Shaping a nanobody against HndB

The target is HndB, a subunit of a bacterial NADP-reducing hydrogenase: MPTVKSLDDLRKIKEQAMQKREIKTASGQAQVTVAMGTCGIAAGARETMKAVLETIEADQLQGIVVTQTGCIGLCEWEPIVQVTIGDQPKVTYGKVTPERAQQILKEHVVGGQVVKNLVVPA

The starting binder is a nanobody of 124 residues: AVQLQASGGGFVQPGGSLRLSCAASGFTVSTYNMGWFRQAPGKEREFVSYIDSIDGTTYYADSVKGRFTISRDNSKNTVYLQMNSLRAEDTATYYCAKYSSHIPVLGDFEVDYWGQGTQVTVSS

Backbone model:
């Protein structure tokens, strides 16, 4: 990991990140929401959030905004991750382990394919 | 030592305006994602606004969209929150925050430093 020691070094890091964003954002913007209420945290939502952020960083994914929300009333399905891509309907995933978070990012956020077996039943 | 000093709070009537300032020391505000949060008595601290260090993109909580504007002045190492059309429900202590990550996170997960709060009171 590079050490930022000067303003010039930081400008180079920013320029590289902006260039990567421009290339990747041709696929659209995504919002990934992790429910971080009391029941979610008890079920492992912090680990799920860490996996989301680590996957974005490790794979250098662009065009993703991560948000937090409180309890959404689905405690039996925690940890919950919701994905919105562009104007498409929000998809709510349940029992999202760190491995499943990685799968959702790879298949849905990057690949455009909803991971149907992880979607919370209606 | 990283420090964030929020100021500019006060009493204002509904419909009024205030501008909050967050003066930073120990780091350069343009190099980190910065945000504003607020906490009303008896409630959890909630996200208000965020400014991305890389492209300058701004984000807002739904409750404040169209009324609040986050900005920064790099020459003064300061982040601002312009609050217009204030309502009683905006009454809270407002905190500025420095993020440790360049990934846009609209929440407190990656906040590593909090400022001292400044009180905003909106009442008739």
């Amino acid at each position: 990991m590079p050490t930022v020691k000067s303003l010039d070094d930081l400008r180079k890091i920013k320029e590289q990140a902006m260039q990567k964003r421009e290339i990747k954002t041709a696929s659209g913007q995504a919002q990934v929401t992790v429910a971080m209420g009391t029941c979610g945290i008890a079920a492992g939502a912090r680990e799920t959030m860490k996996a989301v952020l680590e996957t974005i960083e490790a794979d250098q994914l662009q065009g993703i905004v991560v948000t937090q929300t409180g309890c959404i009333g689905l405690c039996e399905w925690e940890p919950i991750v919701q994905v919105t891509i562009g104007d498409q309907p929000k998809v709510t995933y349940g029992k999202v382990t760190p491995e499943r978070a990685q799968q959702i990012l790879k298949e849905h956020v990057v690949g455009g394919q909803v991971v149907k077996n992880l979607v919370v039943p209606a | 030592a990283v420090q964030l000093q929020a100021s500019g709070g006060g009493f204002v009537q509904p419909g009024g305006s205030l501008r909050l300032s967050c003066a930073a020391s120990g780091f350069t505000v343009s190099t980190y994602n910065m945000g504003w949060f607020r906490q009303a008595p008896g409630k959890e601290r909630e996200f208000v606004s965020y400014i991305d260090s890389i492209d300058g993109t701004t984000y807002y909580a739904d409750s404040v969209k169209g009324r609040f504007t986050i900005s920064r002045d790099n020459s003064k190492n300061t982040v601002y929150l312009q609050m217009n059309s204030l309502r009683a429900e905006d009454t809270a202590t407002y905190y500025c925050a420095k993020y440790s990550s360049h990934i846009p996170v609209l929440g407190d997960f990656e906040v590593d430093y909090w400022g001292q709060g400044t009180q905003v009171t909106v009442s008739s």

The site combines a helix of the target, carrying Arg46, Met49, Lys50, Leu53, Ile56 and Glu57, with a strand running from Val65 to Gln68 and the loop residue Met36. At the start, the nanobody's CDR3 loop lays hydrophobic side chains on the helix and pairs its backbone with the strand. Its CDR2 loop reaches target Val65, Met18 and Arg21. Residues are numbered sequentially along each chain, not by an antibody scheme.

All structures here are predicted, and each verdict on binding is computed from their interfaces rather than measured. Every round makes one swap in the template, meaning the best nanobody so far, and is judged against it.

Round 1. Lysine in place of Phe109 comes out far behind in the prediction. This CDR3 phenylalanine nestles among target Met36, Arg46, Met49, Lys50 and Leu53, while its backbone hydrogen-bonds to Gln68. With lysine, no reliable binding arrangement emerges. A positive charge probably suits neither the hydrophobic surface nor the basic residues bordering it.

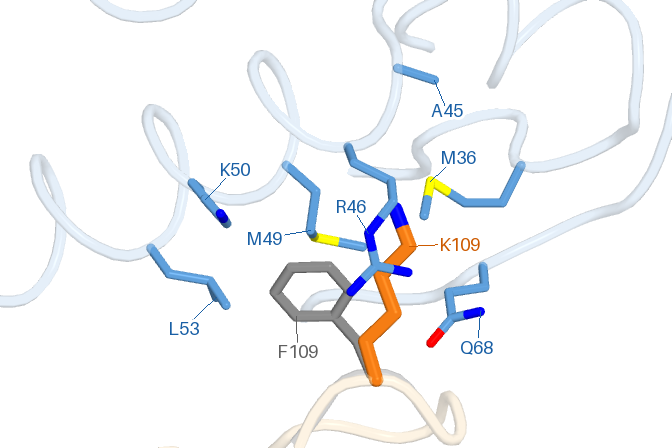
Lysine (orange) in place of Phe109 (gray), overlaid on the template's pose, with target residues including Met36, Arg46, Met49 and Leu53 in blue. Here and below, any dashes link polar atoms that lie close in one sampled model; a bond that most other predictions lack is treated as absent in the text.

Round 2. With tyrosine in place of Asp55, the prediction puts the design far behind. The aspartate, in CDR2, forms a salt bridge with target Arg21, whereas the variant cannot be placed with confidence. Losing the charge pair is a plausible cause, and the bulky ring may add to the cost.

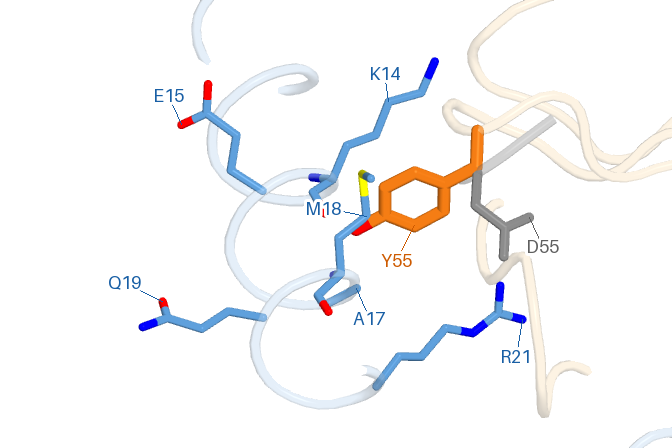
Tyrosine in place of Asp55, overlaid on the template's pose near target Met18 and Arg21.

Round 3. Glutamate in place of Ile54, also in CDR2, comes out about level. The isoleucine rests against target Met18; the glutamate finds no lasting partner, and the nanobody shifts. That hydrophobic contact seems to matter little, and the template keeps isoleucine.

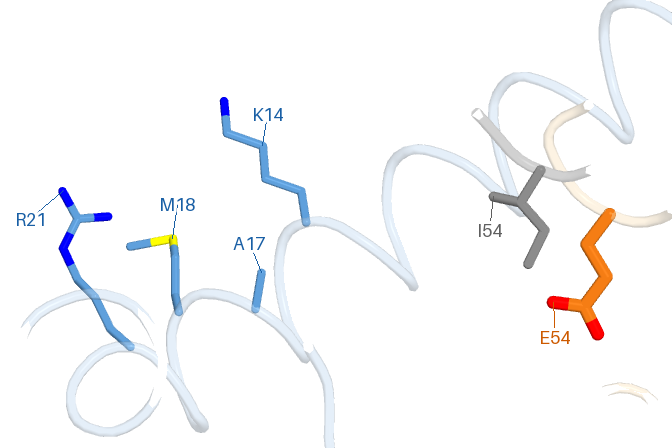
Glutamate in place of Ile54, with target Lys14, Ala17, Met18 and Arg21.

Round 4. Glycine in place of Asp55 falls behind in the prediction. The side chain that paired with target Arg21 is gone, and the pose becomes uncertain. Since both a large and a tiny replacement lose ground, the missing carboxylate is a likelier explanation than crowding alone.

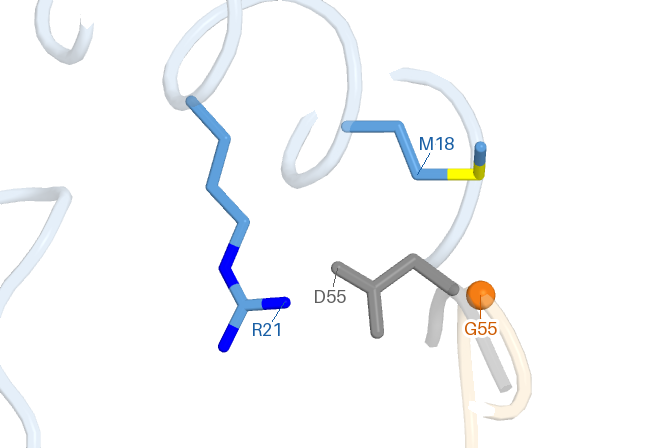
Glycine in place of Asp55, overlaid on the template's pose beside target Met18 and Arg21.

Round 5. Alanine in place of Glu110 comes out ahead in the prediction and enters the template. The CDR3 glutamate lay against target Leu53, while alanine makes no consistent contact, and a backbone hydrogen bond between binder Leu106 and target Gln68 also disappears. These losses do not explain the gain. One possibility is that removing a charge from beside a hydrophobic patch outweighs them.

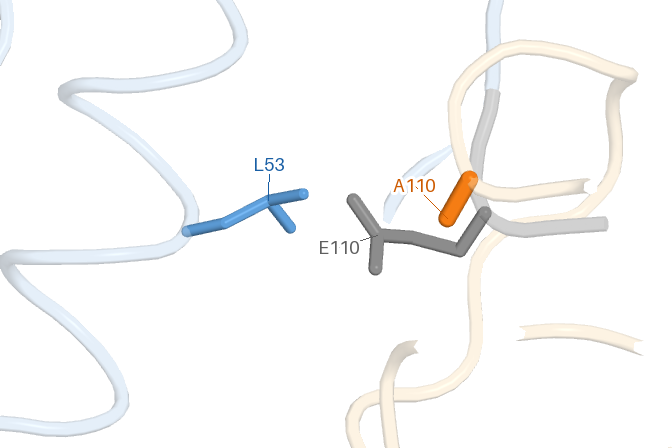
Alanine in place of Glu110, next to target Leu53.

Round 6. The prediction puts tyrosine in place of Asp52 ahead, so it is carried forward with Ala110. This CDR2 aspartate formed a salt bridge with target Arg21 in the starting design, but has already lost it in the template. Tyrosine has no regular partner either. The nanobody repositions, and no direct contact accounts for the improvement.

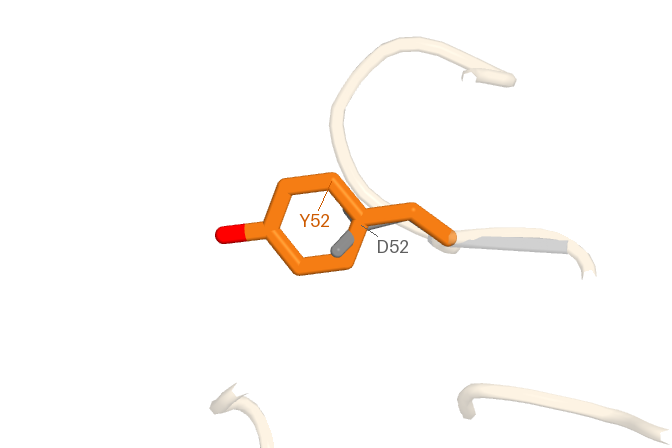
Tyrosine in place of Asp52, with the old binder overlaid on the new pose and no target residue near enough to draw.

Round 7. Aspartate in place of Phe109 lands far behind in the prediction. In the template, the ring lies against target Met36, Arg46, Met49 and Leu53; the variant has no dependable pose. A short, charged side chain presumably cannot cover this surface, and a negative charge fares poorly just as a positive one did.

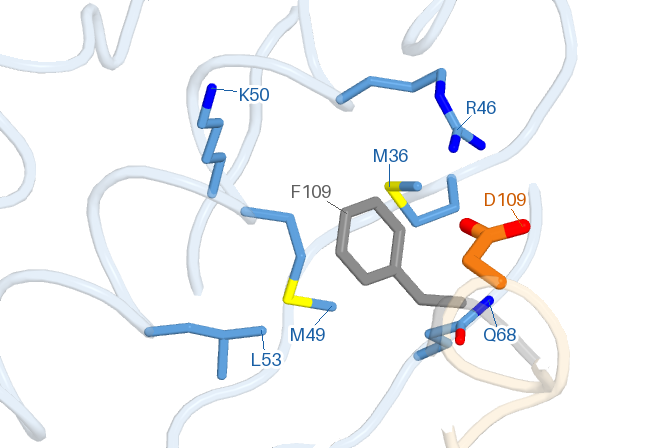
Aspartate in place of Phe109, overlaid on the template's pose among target Met36, Arg46, Met49 and Leu53.

Round 8. Leucine in place of Ser101 leaves the prediction essentially unchanged. The CDR3 serine has no persistent contact, whereas leucine reaches target Leu53 as the pose adjusts. An added hydrophobic contact need not bring a net gain, and serine stays.

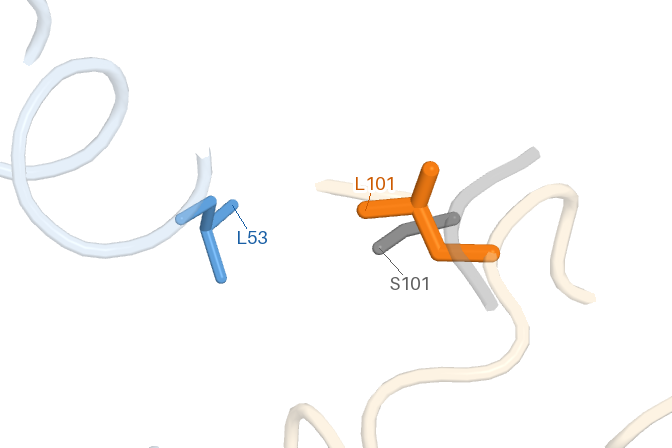
Leucine in place of Ser101, with target Leu53.

Round 9. With isoleucine in place of Asp108, the design comes out far behind in the prediction. This CDR3 aspartate hydrogen-bonds to target Gln68 through both backbone and side chain, and without it the complex is no longer confidently modelled. Isoleucine's side chain cannot accept a hydrogen bond, and its branching may also disturb the loop beside binder Phe109.

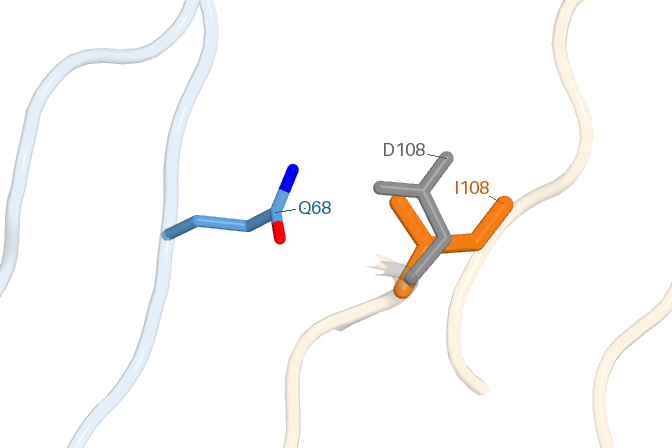
Isoleucine in place of Asp108, beside target Gln68.

Round 10. Methionine in place of Ala110 finishes about even, so alanine remains. In a shifted pose, methionine touches target Leu53, as the original glutamate did and alanine does not. Two uncharged residues of different size thus fare alike, suggesting that round 5 owed more to removing charge than to making room.

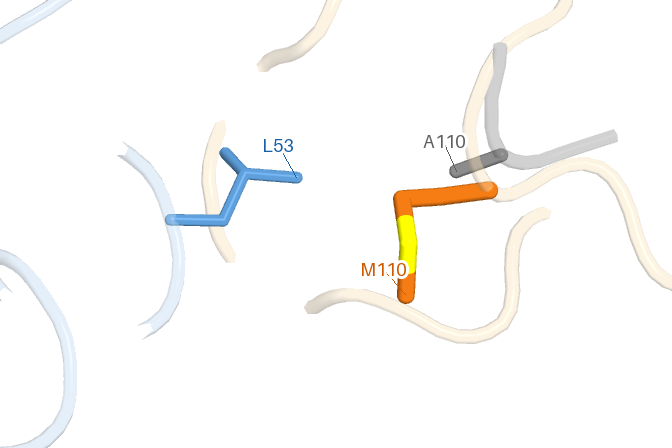
Methionine in place of Ala110, near target Leu53.

Round 11. Isoleucine in place of Tyr59 drops far behind in the prediction. The CDR2 tyrosine leans on Val65 in the target's strand; isoleucine holds no stable contact, and the nanobody moves. Hydrophobic character alone appears insufficient here, perhaps because it takes the reach and flat face of a ring to meet the strand.

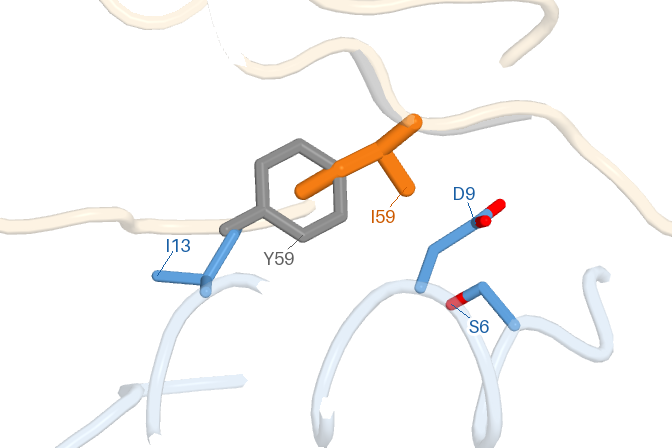
Isoleucine in place of Tyr59, with the old binder overlaid on the new pose and target Ser6, Asp9 and Ile13 drawn.

Round 12. For glutamate in place of Phe109, the predicted result is far behind the template. In an altered pose, glutamate still meets target Met36 and Met49, keeps the backbone bond to Gln68 and forms a salt bridge with Arg46, but it lacks the ring's contact with Leu53. Even a matched charge apparently cannot make up for broad nonpolar packing.

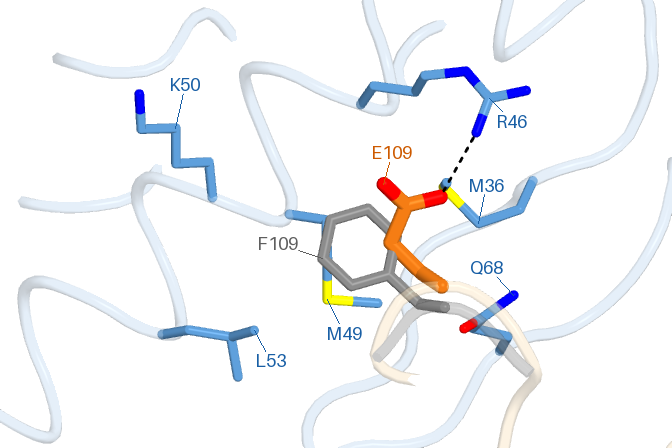
Glutamate in place of Phe109, among target Met36, Arg46, Met49, Leu53 and Gln68.

Round 13. Arginine in place of Ile54 comes out ahead in the prediction, joining Tyr52 and Ala110 in the template. By now the isoleucine has no regular contact with the target. Arginine hydrogen-bonds to target Gln62, the pose changes, and binder Pro104 settles against target Val65. Its length and hydrogen-bond donors may offer something glutamate did not, although that swap was made on an earlier template.

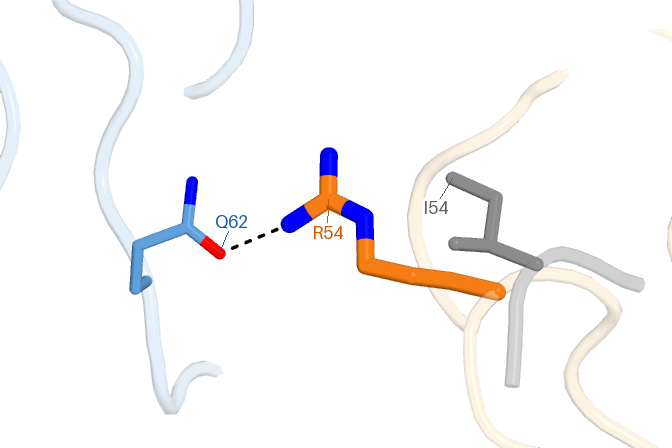
Arginine in place of Ile54, with target Gln62.

Round 14. Glycine in place of Leu106 moves the design ahead in the prediction and is kept. The CDR3 leucine lay on target Val65 and Thr67, with backbone hydrogen bonds to Val66 and, once more in this template, Gln68. Glycine retains those bonds while the surrounding contacts reorganize. Binder Tyr59 now reaches target Thr67, binder His102 hydrogen-bonds to target Glu57, and binder Val105 meets target Met49. In exchange, binder Arg54 releases target Gln62, and binder Pro104 loses its hold on target Val65 and Val66. Having no side chain here may let the loop seat more closely.

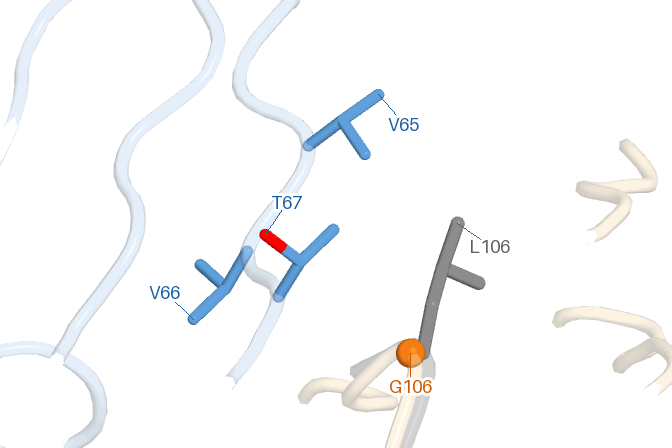
Glycine in place of Leu106, along target Val65, Val66 and Thr67.

Round 15. Serine in place of Gly106 comes out behind in the prediction. It preserves the backbone bonds to target Val66 and Gln68 and adds a contact with Thr67. Serine and leucine both touch that threonine and both trail glycine, which suggests that the position benefits from free space or from glycine's backbone flexibility.

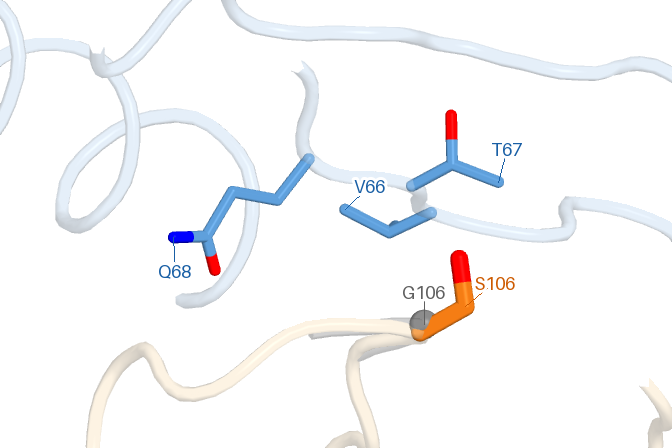
Serine in place of Gly106, along target Val66, Thr67 and Gln68.

The best design is the template from round 14, carrying Tyr52, Arg54, Gly106 and Ala110. It comes out far ahead of the start in the prediction, with a confidently modelled interface.

Its sequence is: AVQLQASGGGFVQPGGSLRLSCAASGFTVSTYNMGWFRQAPGKEREFVSYIYSRDGTTYYADSVKGRFTISRDNSKNTVYLQMNSLRAEDTATYYCAKYSSHIPVGGDFAVDYWGQGTQVTVSS

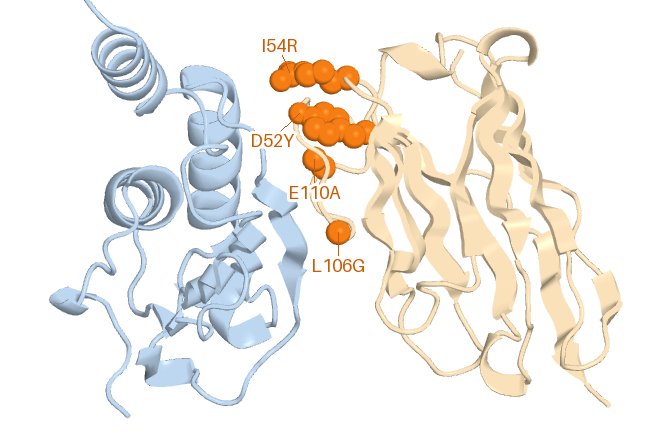
The final complex, with the target pale blue, the binder pale orange and the side chains that differ from the start as orange spheres.

Against HndB, the predictions favor a CDR3 that covers the target's helix while pairing with its strand. Binder Phe109 supplies a large nonpolar ring for the patch around target Met36, Met49 and Leu53. Binder Ile103 and Val105 extend the hydrophobic cover and His102 bonds to target Glu57, though these three were never varied. Along the strand, the preferred binder residues are glycine at 106 for backbone pairing, a hydrogen-bonding aspartate at 108 facing target Gln68, and an aromatic tyrosine at 59 over target Val65 and Thr67.

Around this core, the predictions favor an uncharged residue at binder position 110, tyrosine at 52 and arginine at 54, although none holds a steady contact in the final model. Aspartate is preferred at 55 on the evidence of the starting design, but its salt bridge is absent from the final interface. The changes to avoid, by these predictions, are a charge of either sign at 109, even with a salt bridge on offer, an aliphatic replacement such as isoleucine at 59 or 108, and a side chain at 106, even one as small as serine's.